# Designing a minibinder against Fibrobacter RelE

The target is the mRNA-degrading endonuclease RelE from Fibrobacter, the toxin of the RelBE toxin-antitoxin system.

Target sequence: MVTTRRQKAPIMNENIDNLSKFDYIIKRYTVRITHKALKNLDKMPKPEQEKFFRLKTALETRGPEQPSFMNYSKLGMNMYHCHLSRKWVACWKNESGTLTIEVYYVGSRESAPYARH

Starting binder: MLKLLESLEKTIESIIISIKNEKVARKGAMMYLEALIEPSGEAFVEAMKELYEFLKESGEVSEEDLKELKENIDEVEEALKNQ

Predicted structure:
């Protein structure tokens, strides 16, 4: 039996809630920022604070995978990072199966947990 | 700066949620999320100004809400220019 594409109304009711303003505005994830990361964030330049705020909103609405952010990559199981600018980065984690994201580092690239060995 | 961005976020989210025309609300929401991934604060502000104009031209948003949105966008822009 071949599954056909859904072409029937009212596809808009279900899809609009999931594909329109619900998908783009509803915050399905809770983003928690550690106290250390918050203190670093407050001391960062305003452009990087602005970039981080946009990342936080994207995490809340779209989840932990953010390939549209600069130099995004996974650092390991459930661990992620991106660059806010050339010198500043953010690191977060999301345990599989949860809707909680923890931002555990925001700060200079040189001091990032993954840069220290 | 973070308080200005929080005010802007709350304002645009409230506006989009209030829009009854589903096609306008969906496009507005998509434009907002696309602005979030802009590479710079200046590009973000420009994208938000384009969103403001779309919402204004749509006729779906009150003048009071449009004024508040514009003020929030302008405050973020000013803060970025001062640093």
């Amino acid at each position: 039996m071949v599954t056909t594409r859904r072409q029937k109304a009212p596809i808009m009711n279900e899809n609009i809630d999931n594909l329109s303003k619900f998908d783009y505005i509803i915050k399905r994830y809770t983003v928690r920022i550690t106290h250390k990361a918050l203190k670093n964030l407050d001391k960062m330049p305003k452009p990087e604070q602005e970039k981080f705020f946009r990342l936080k909103t994207a995490l809340e609405t779209r989840g932990p995978e953010q390939p549209s952010f600069m130099n995004y990559s996974k650092l390991g199981m459930n661990m992620y990072h991106c660059h806010l600018s050339r010198k500043w980065v953010a690191c977060w984690k999301n345990e599989s199966g949860t809707l909680t994201i923890e931002v555990y580092y925001v700060g200079s690239r040189e001091s990032a947990p993954y840069a220290r060995h | 700066m973070l308080k200005l961005l929080e005010s802007l976020e709350k304002t645009i989210e409230s506006i989009i949620i209030s829009i009854k025309n589903e096609k306008v609300a969906r496009k507005g929401a998509m434009m907002y999320l696309e602005a979030l991934i802009e590479p710079s604060g200046e590009a973000f502000v420009e994208a938000m100004k384009e969103l403001y104009e779309f919402l204004k031209e749509s006729g779906e948003v009150s003048e009071e809400d449009l004024k508040e949105l514009k003020e929030n966008i302008d405050e973020v822009e000013e803060a970025l220019k001062n640093q």

All structures and binding outcomes here are computed predictions, not measurements.

## Trial 1

What happens when the starting binder, our first working design, receives L2A, E13W, R26K and F44V?

Result: Predicted binding is much weaker, and no reliable complex emerges. Originally, L2 rests against target L41, Q49 and F53, E13 forms a salt bridge with target K27, and F44 meets target R54. Smaller hydrophobic side chains and a lost charge could both hurt, but the mutations cannot be judged separately.

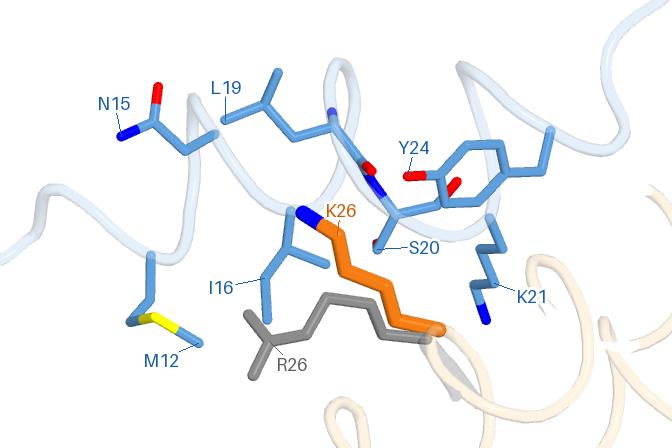
R26K near target I16, S20 and Y24, overlaid on the earlier complex, with the old side chain gray, the new one orange and target residues blue. Here and below, any dashes link polar atoms that lie close in one sampled model; the discussion ignores those that don't recur across predictions.

## Trial 2

How do I16V and I17K, in the binder's first helix, affect binding?

Result: Predicted binding is about the same, so neither is kept. V16 still reaches target I25. K17 gives up contact with I25 and a backbone hydrogen bond to target K21, but meets target F22, a trade that may roughly balance.

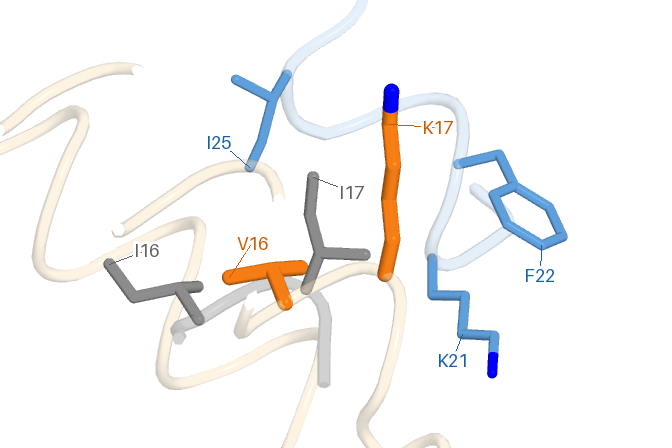
I16V and I17K beside target K21, F22 and I25.

## Trial 3

What follows from E13D in the first helix and L33F in the second?

Result: Predicted binding hardly changes, and the working design stands. The shorter D13 preserves the salt bridge to target K27. The ring of F33 exchanges target Y24 for A9 and R62, apparently without net benefit.

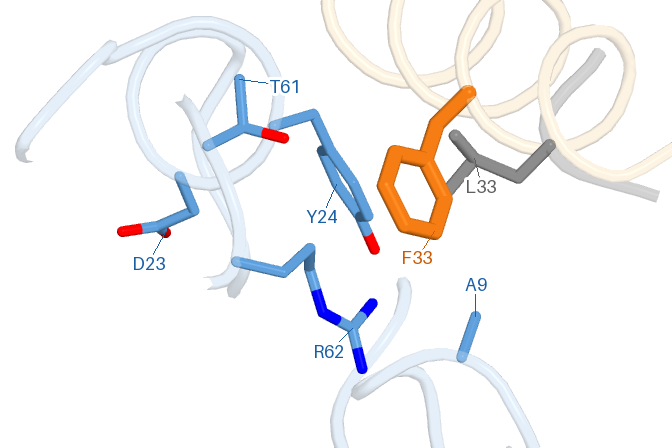
L33F with target A9, Y24 and R62.

## Trial 4

How does the binder respond to L5F together with L33D?

Result: Predicted binding is much stronger, and this becomes the working design. Where L5 touches target E50 and F53, F5 lies against F53 and R54, both plausible partners for an aromatic ring. D33 retains contact with target Y24 and adds a salt bridge to target R62. Either mutation could account for the gain.

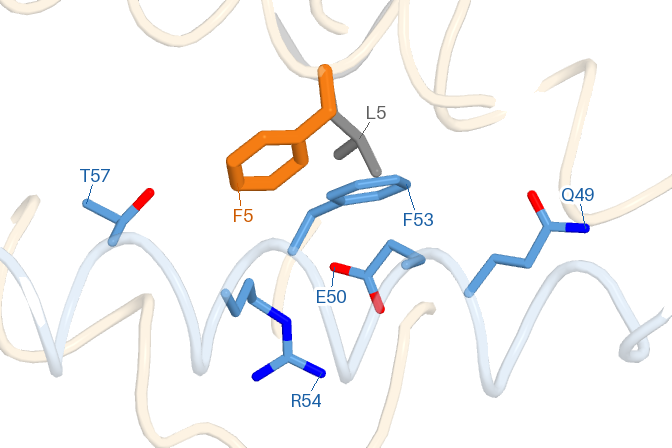
L5F among target E50, F53 and R54.

## Trial 5

What about E38D in a binder loop and L80N in the last helix?

Result: The pair makes predicted binding much weaker and is discarded. D38 keeps the backbone hydrogen bond to target R54, although binder S40 loses its own. Polar N80 only grazes target P47 and E50, which leucine covers, so lost packing may contribute.

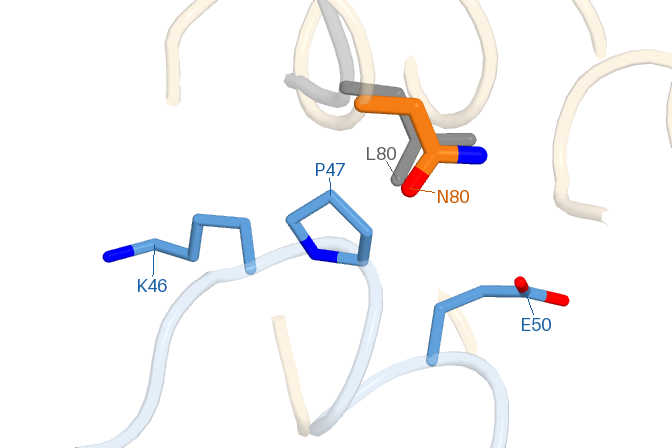
L80N near target K46, P47 and E50.

## Trial 6

What do two aspartates, I16D in the first helix and I19D in the following loop, do?

Result: Predicted binding becomes much weaker, so both isoleucines stay. D16 leaves target I25, and binder positions 17 and 19 lose their backbone hydrogen bonds to target K21. The added charges seem to unsettle this patch, even with a lysine nearby.

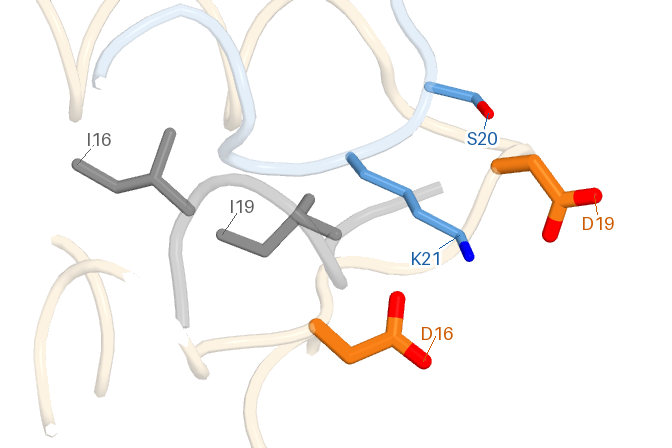
I16D and I19D near target S20 and K21, with the old binder overlaid on the new complex.

## Trial 7

How does the design fare with F5L and the second-helix mutation M30D?

Result: Weaker binding is predicted, and both are dropped. L5 returns to target E50 and F53, giving up R54. D30 scarcely reaches target Y24, whose ring probably suits methionine's long, nonpolar side chain better.

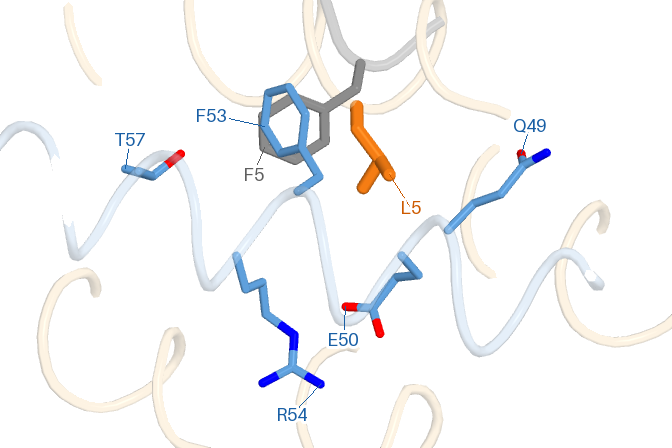
F5L beside target E50, F53 and R54.

## Trial 8

What comes of I19F and E22L, around the start of the second helix?

Result: Predicted binding is weaker, leaving the working design unchanged. F19 maintains the backbone hydrogen bond to target K21, and L22 picks up target D17. Leucine is an indifferent partner for an acid, but the contacts do not clearly explain the decline.

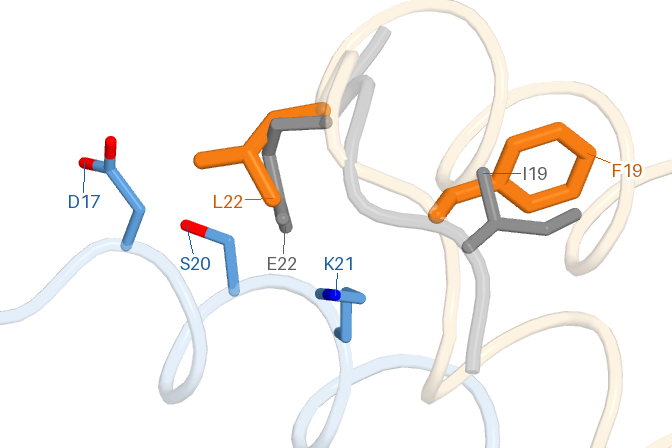
E22L and I19F near target D17, S20 and K21.

## Trial 9

What if E13D is paired with Y32N in the second helix?

Result: Predicted binding is much weaker, with no dependable placement of the binder, and the pair is rejected. E13D keeps its salt bridge to target K27 in trial 3, so suspicion falls on Y32N. Y32 only brushes target I25 and T57, but its ring might support the binder's fold.

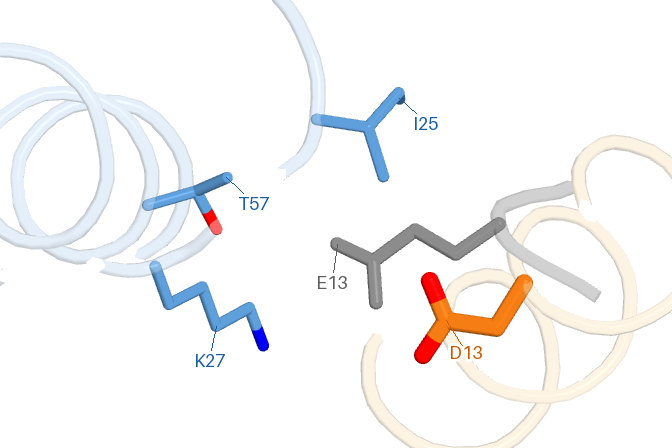
E13D near target I25, K27 and T57, overlaid on the earlier complex.

## Trial 10

How does F5L behave alongside L36S, at the end of the second helix?

Result: Much weaker binding is predicted, and neither carries forward. L5 again trades target R54 for E50. S36 preserves the backbone hydrogen bond to R54 but loses leucine's packing against R54 and target T57, suggesting that this bond alone is insufficient.

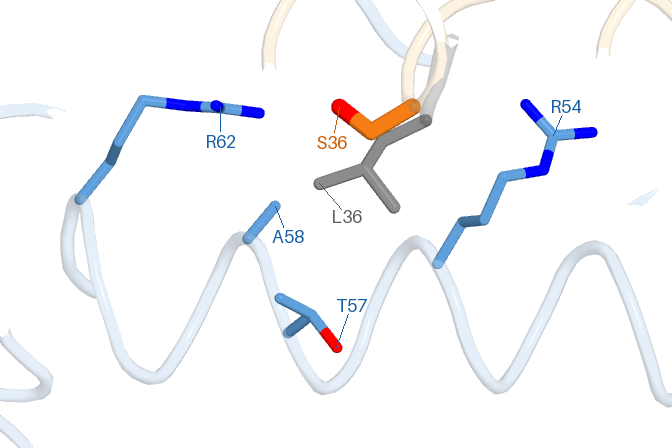
L36S with target R54, T57 and A58.

## Trial 11

What is the effect of A25R in the second helix and I37E in the loop after it?

Result: Predicted binding turns much weaker, no convincing complex forms, and both are set aside. A25 sits against target K21, where arginine could bring crowding and charge repulsion. I37 rests on target S68 and F69, and that ring probably favors a nonpolar neighbor.

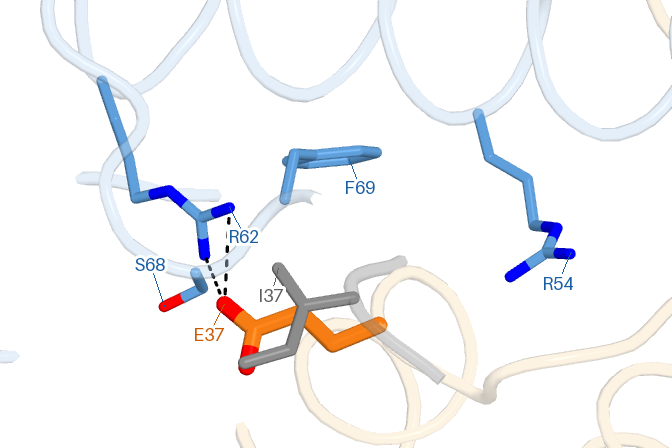
I37E near target R54, S68 and F69.

## Trial 12

What changes with I16L and I37P?

Result: Predicted binding is stronger, giving a new working design. L16 holds on to target I25 and adds a backbone hydrogen bond to target K21. P37 still meets target S68 and F69, and may stiffen the loop. Nearby, binder Y32 gains target T57 and binder L36 gains target A58. Neither mutation can be credited alone.

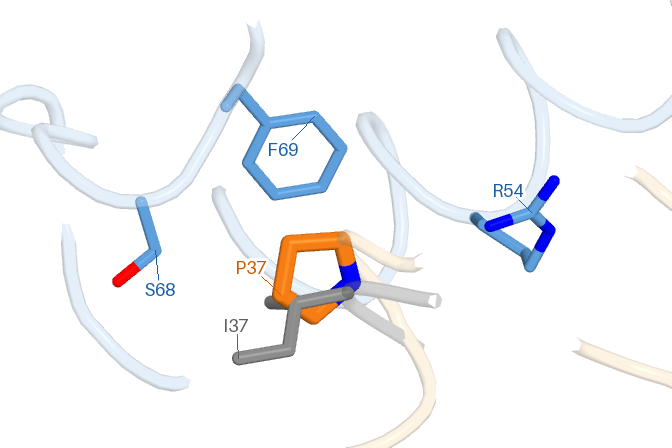
I37P beside target R54, S68 and F69.

## Trial 13

How do A29R in the second helix and F44W in the third play out?

Result: Predicted binding is much weaker, so both are abandoned. R29 shifts from target K21 and Y24 to Y24 and I25, while binder M30 loses Y24. W44 adds target E50 to its R54 contact, while binder M1 loses target Q49 and F53. The larger side chains may be displacing their neighbors.

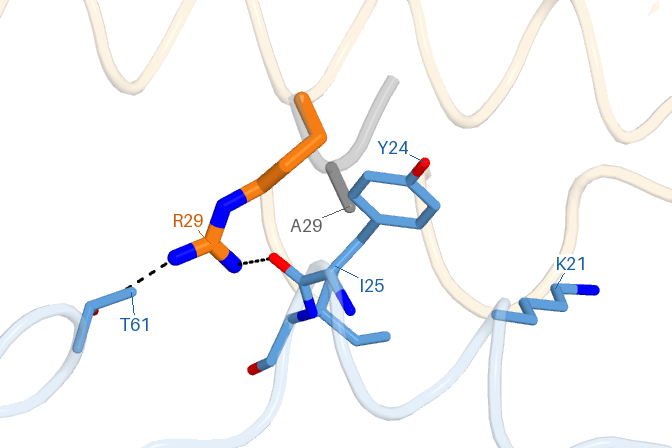
A29R among target K21, Y24 and I25.

## Trial 14

What results from combining F5L, I19S, D33L and the binder's third-helix mutation E50N?

Result: Stronger binding is predicted, and all four enter the working design. L5 meets target E50 and F53, and S19 keeps the backbone hydrogen bond to target K21. L33 surrenders the salt bridge to target R62 but lies against Y24 and T61, while binder Y32 gains target I25. Binder position 50 has no lasting target contact before or after.

The contacts do not single out a cause. With both mutations of trial 4 reversed, however, neither appears essential in this setting.

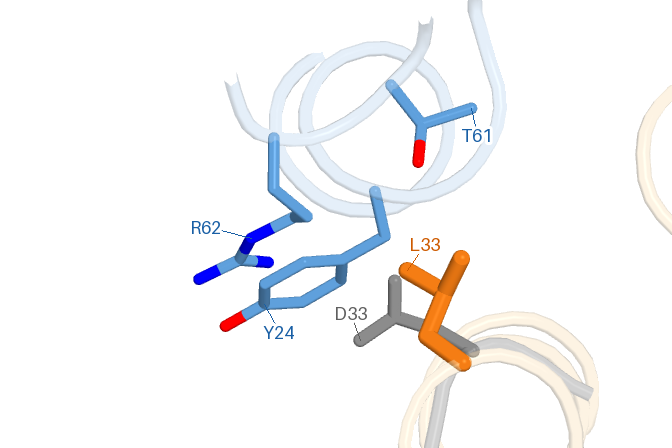
D33L with target Y24, T61 and R62.

## Trial 15

How do L2F and E6H in the first helix combine with L33M and L36A in the second?

Result: Predicted binding is much weaker, and none is retained. The binder shifts: F2 reaches target L41, Q49 and F52 as well as F53, while H6, like E6, only skims F53. M33 moves from target Y24 and T61 to I25 and I26. A36 loses target R54 and A58, and binder E13, L16 and I17 all leave I25. Gains at one end seem to cost the fit elsewhere.

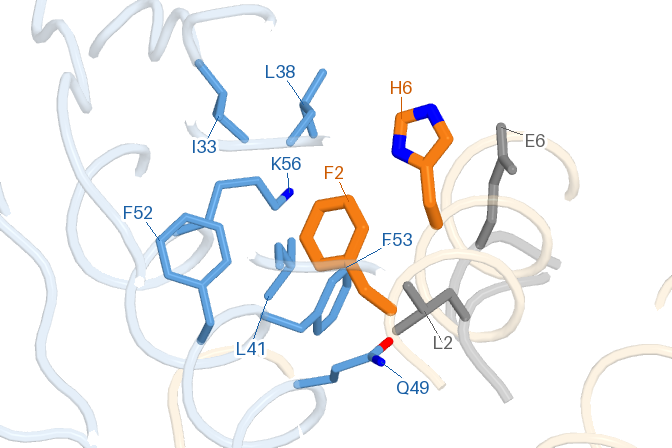
L2F and E6H near target L41, Q49, F52 and F53.

## Trial 16

What happens with L2P and A25V?

Result: Predicted binding is much weaker, with no trustworthy arrangement of the two chains, so the working design stands. Proline removes the leucine that meets target F53 and may distort the helix start. Branched valine may be too bulky against target K21.

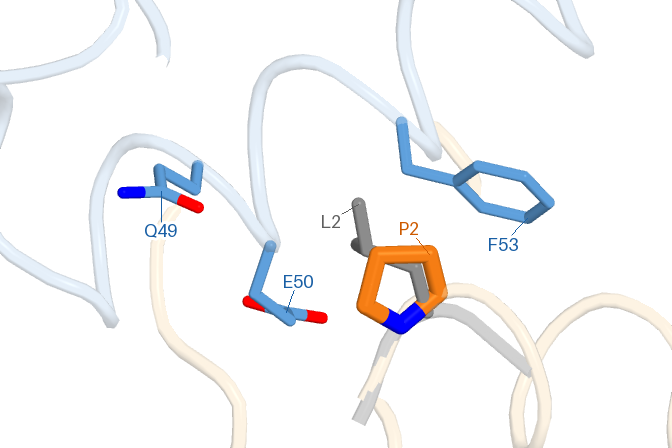
L2P near target Q49, E50 and F53, overlaid on the earlier complex.

## Trial 17

What do E13N and F44Y bring?

Result: They make predicted binding weaker and are not adopted. In this working design E13 lies against target I25, which the shorter N13 hardly reaches, and binder Y32 also loses I25. Y44 still meets target R54, so thinner coverage of I25 is one possible cause.

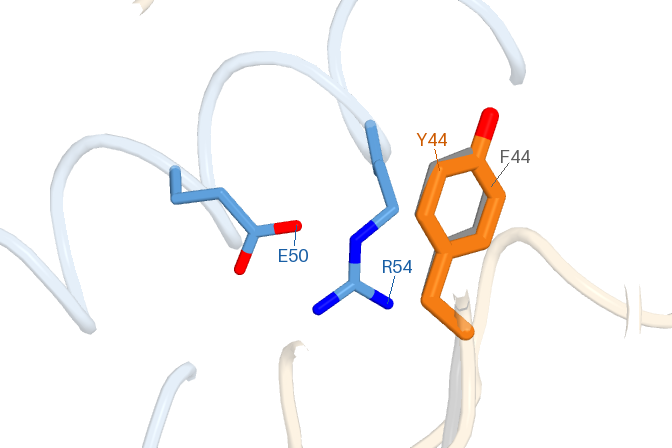
F44Y beside target E50 and R54.

## Trial 18

How does the binder take S19L and L36E?

Result: Much weaker binding is predicted, and neither is kept. L19 preserves the backbone hydrogen bond to target K21, but the binder shifts. E36 loses target T57, A58 and the backbone hydrogen bond to R54, forming no salt bridge in return. This site apparently prefers hydrophobic bulk to an opposite charge.

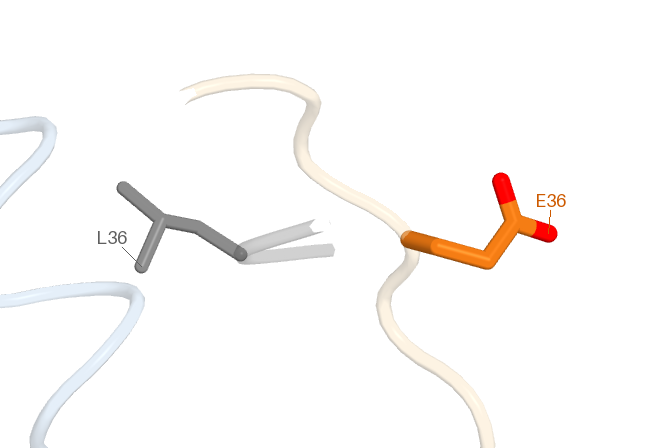
L36E, with the old binder overlaid on the new complex and no target residue close enough to draw.

## What this target wants

The best design comes from trial 14, with much stronger predicted binding than the start and a confidently modelled interface. Its net mutations are I16L, I19S, I37P and E50N.

Final binder: MLKLLESLEKTIESILISSKNEKVARKGAMMYLEALPEPSGEAFVEAMKNLYEFLKESGEVSEEDLKELKENIDEVEEALKNQ

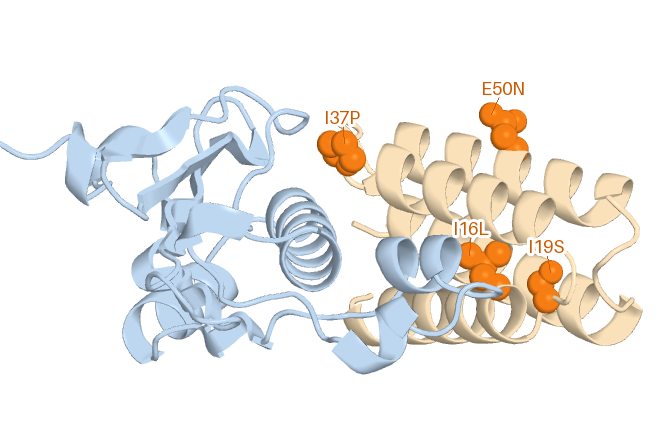
The final complex, with the target pale blue, the binder pale orange and side chains that differ from the start as orange spheres.

Since mutations always come in groups, preferences at single positions remain inferences.

Around target F53 and R54, the predictions favor hydrophobic side chains: binder L2, leucine or phenylalanine at 5, F44, and L36, which also covers target T57 and A58. Every trial replacing L2, L36 or F44 gives weaker predicted binding. Beside them, proline or isoleucine at binder position 37 suits target S68 and F69.

Around target K21, Y24 and I25, they favor an aliphatic residue at binder position 16, small alanines at 25 and 29, and packing from M30 and Y32. Binder positions 17 and 19 make backbone hydrogen bonds to K21, and binder E9 supplies a salt bridge to target K27. Position 33 is more permissive, accommodating leucine, phenylalanine or aspartate.

The predictions argue against shrinking or charging L36, enlarging A25 or A29, and putting acids at binder positions 16, 30 or 37. Despite the target's many lysines and arginines, they generally favor well-fitted nonpolar contacts over added negative charge.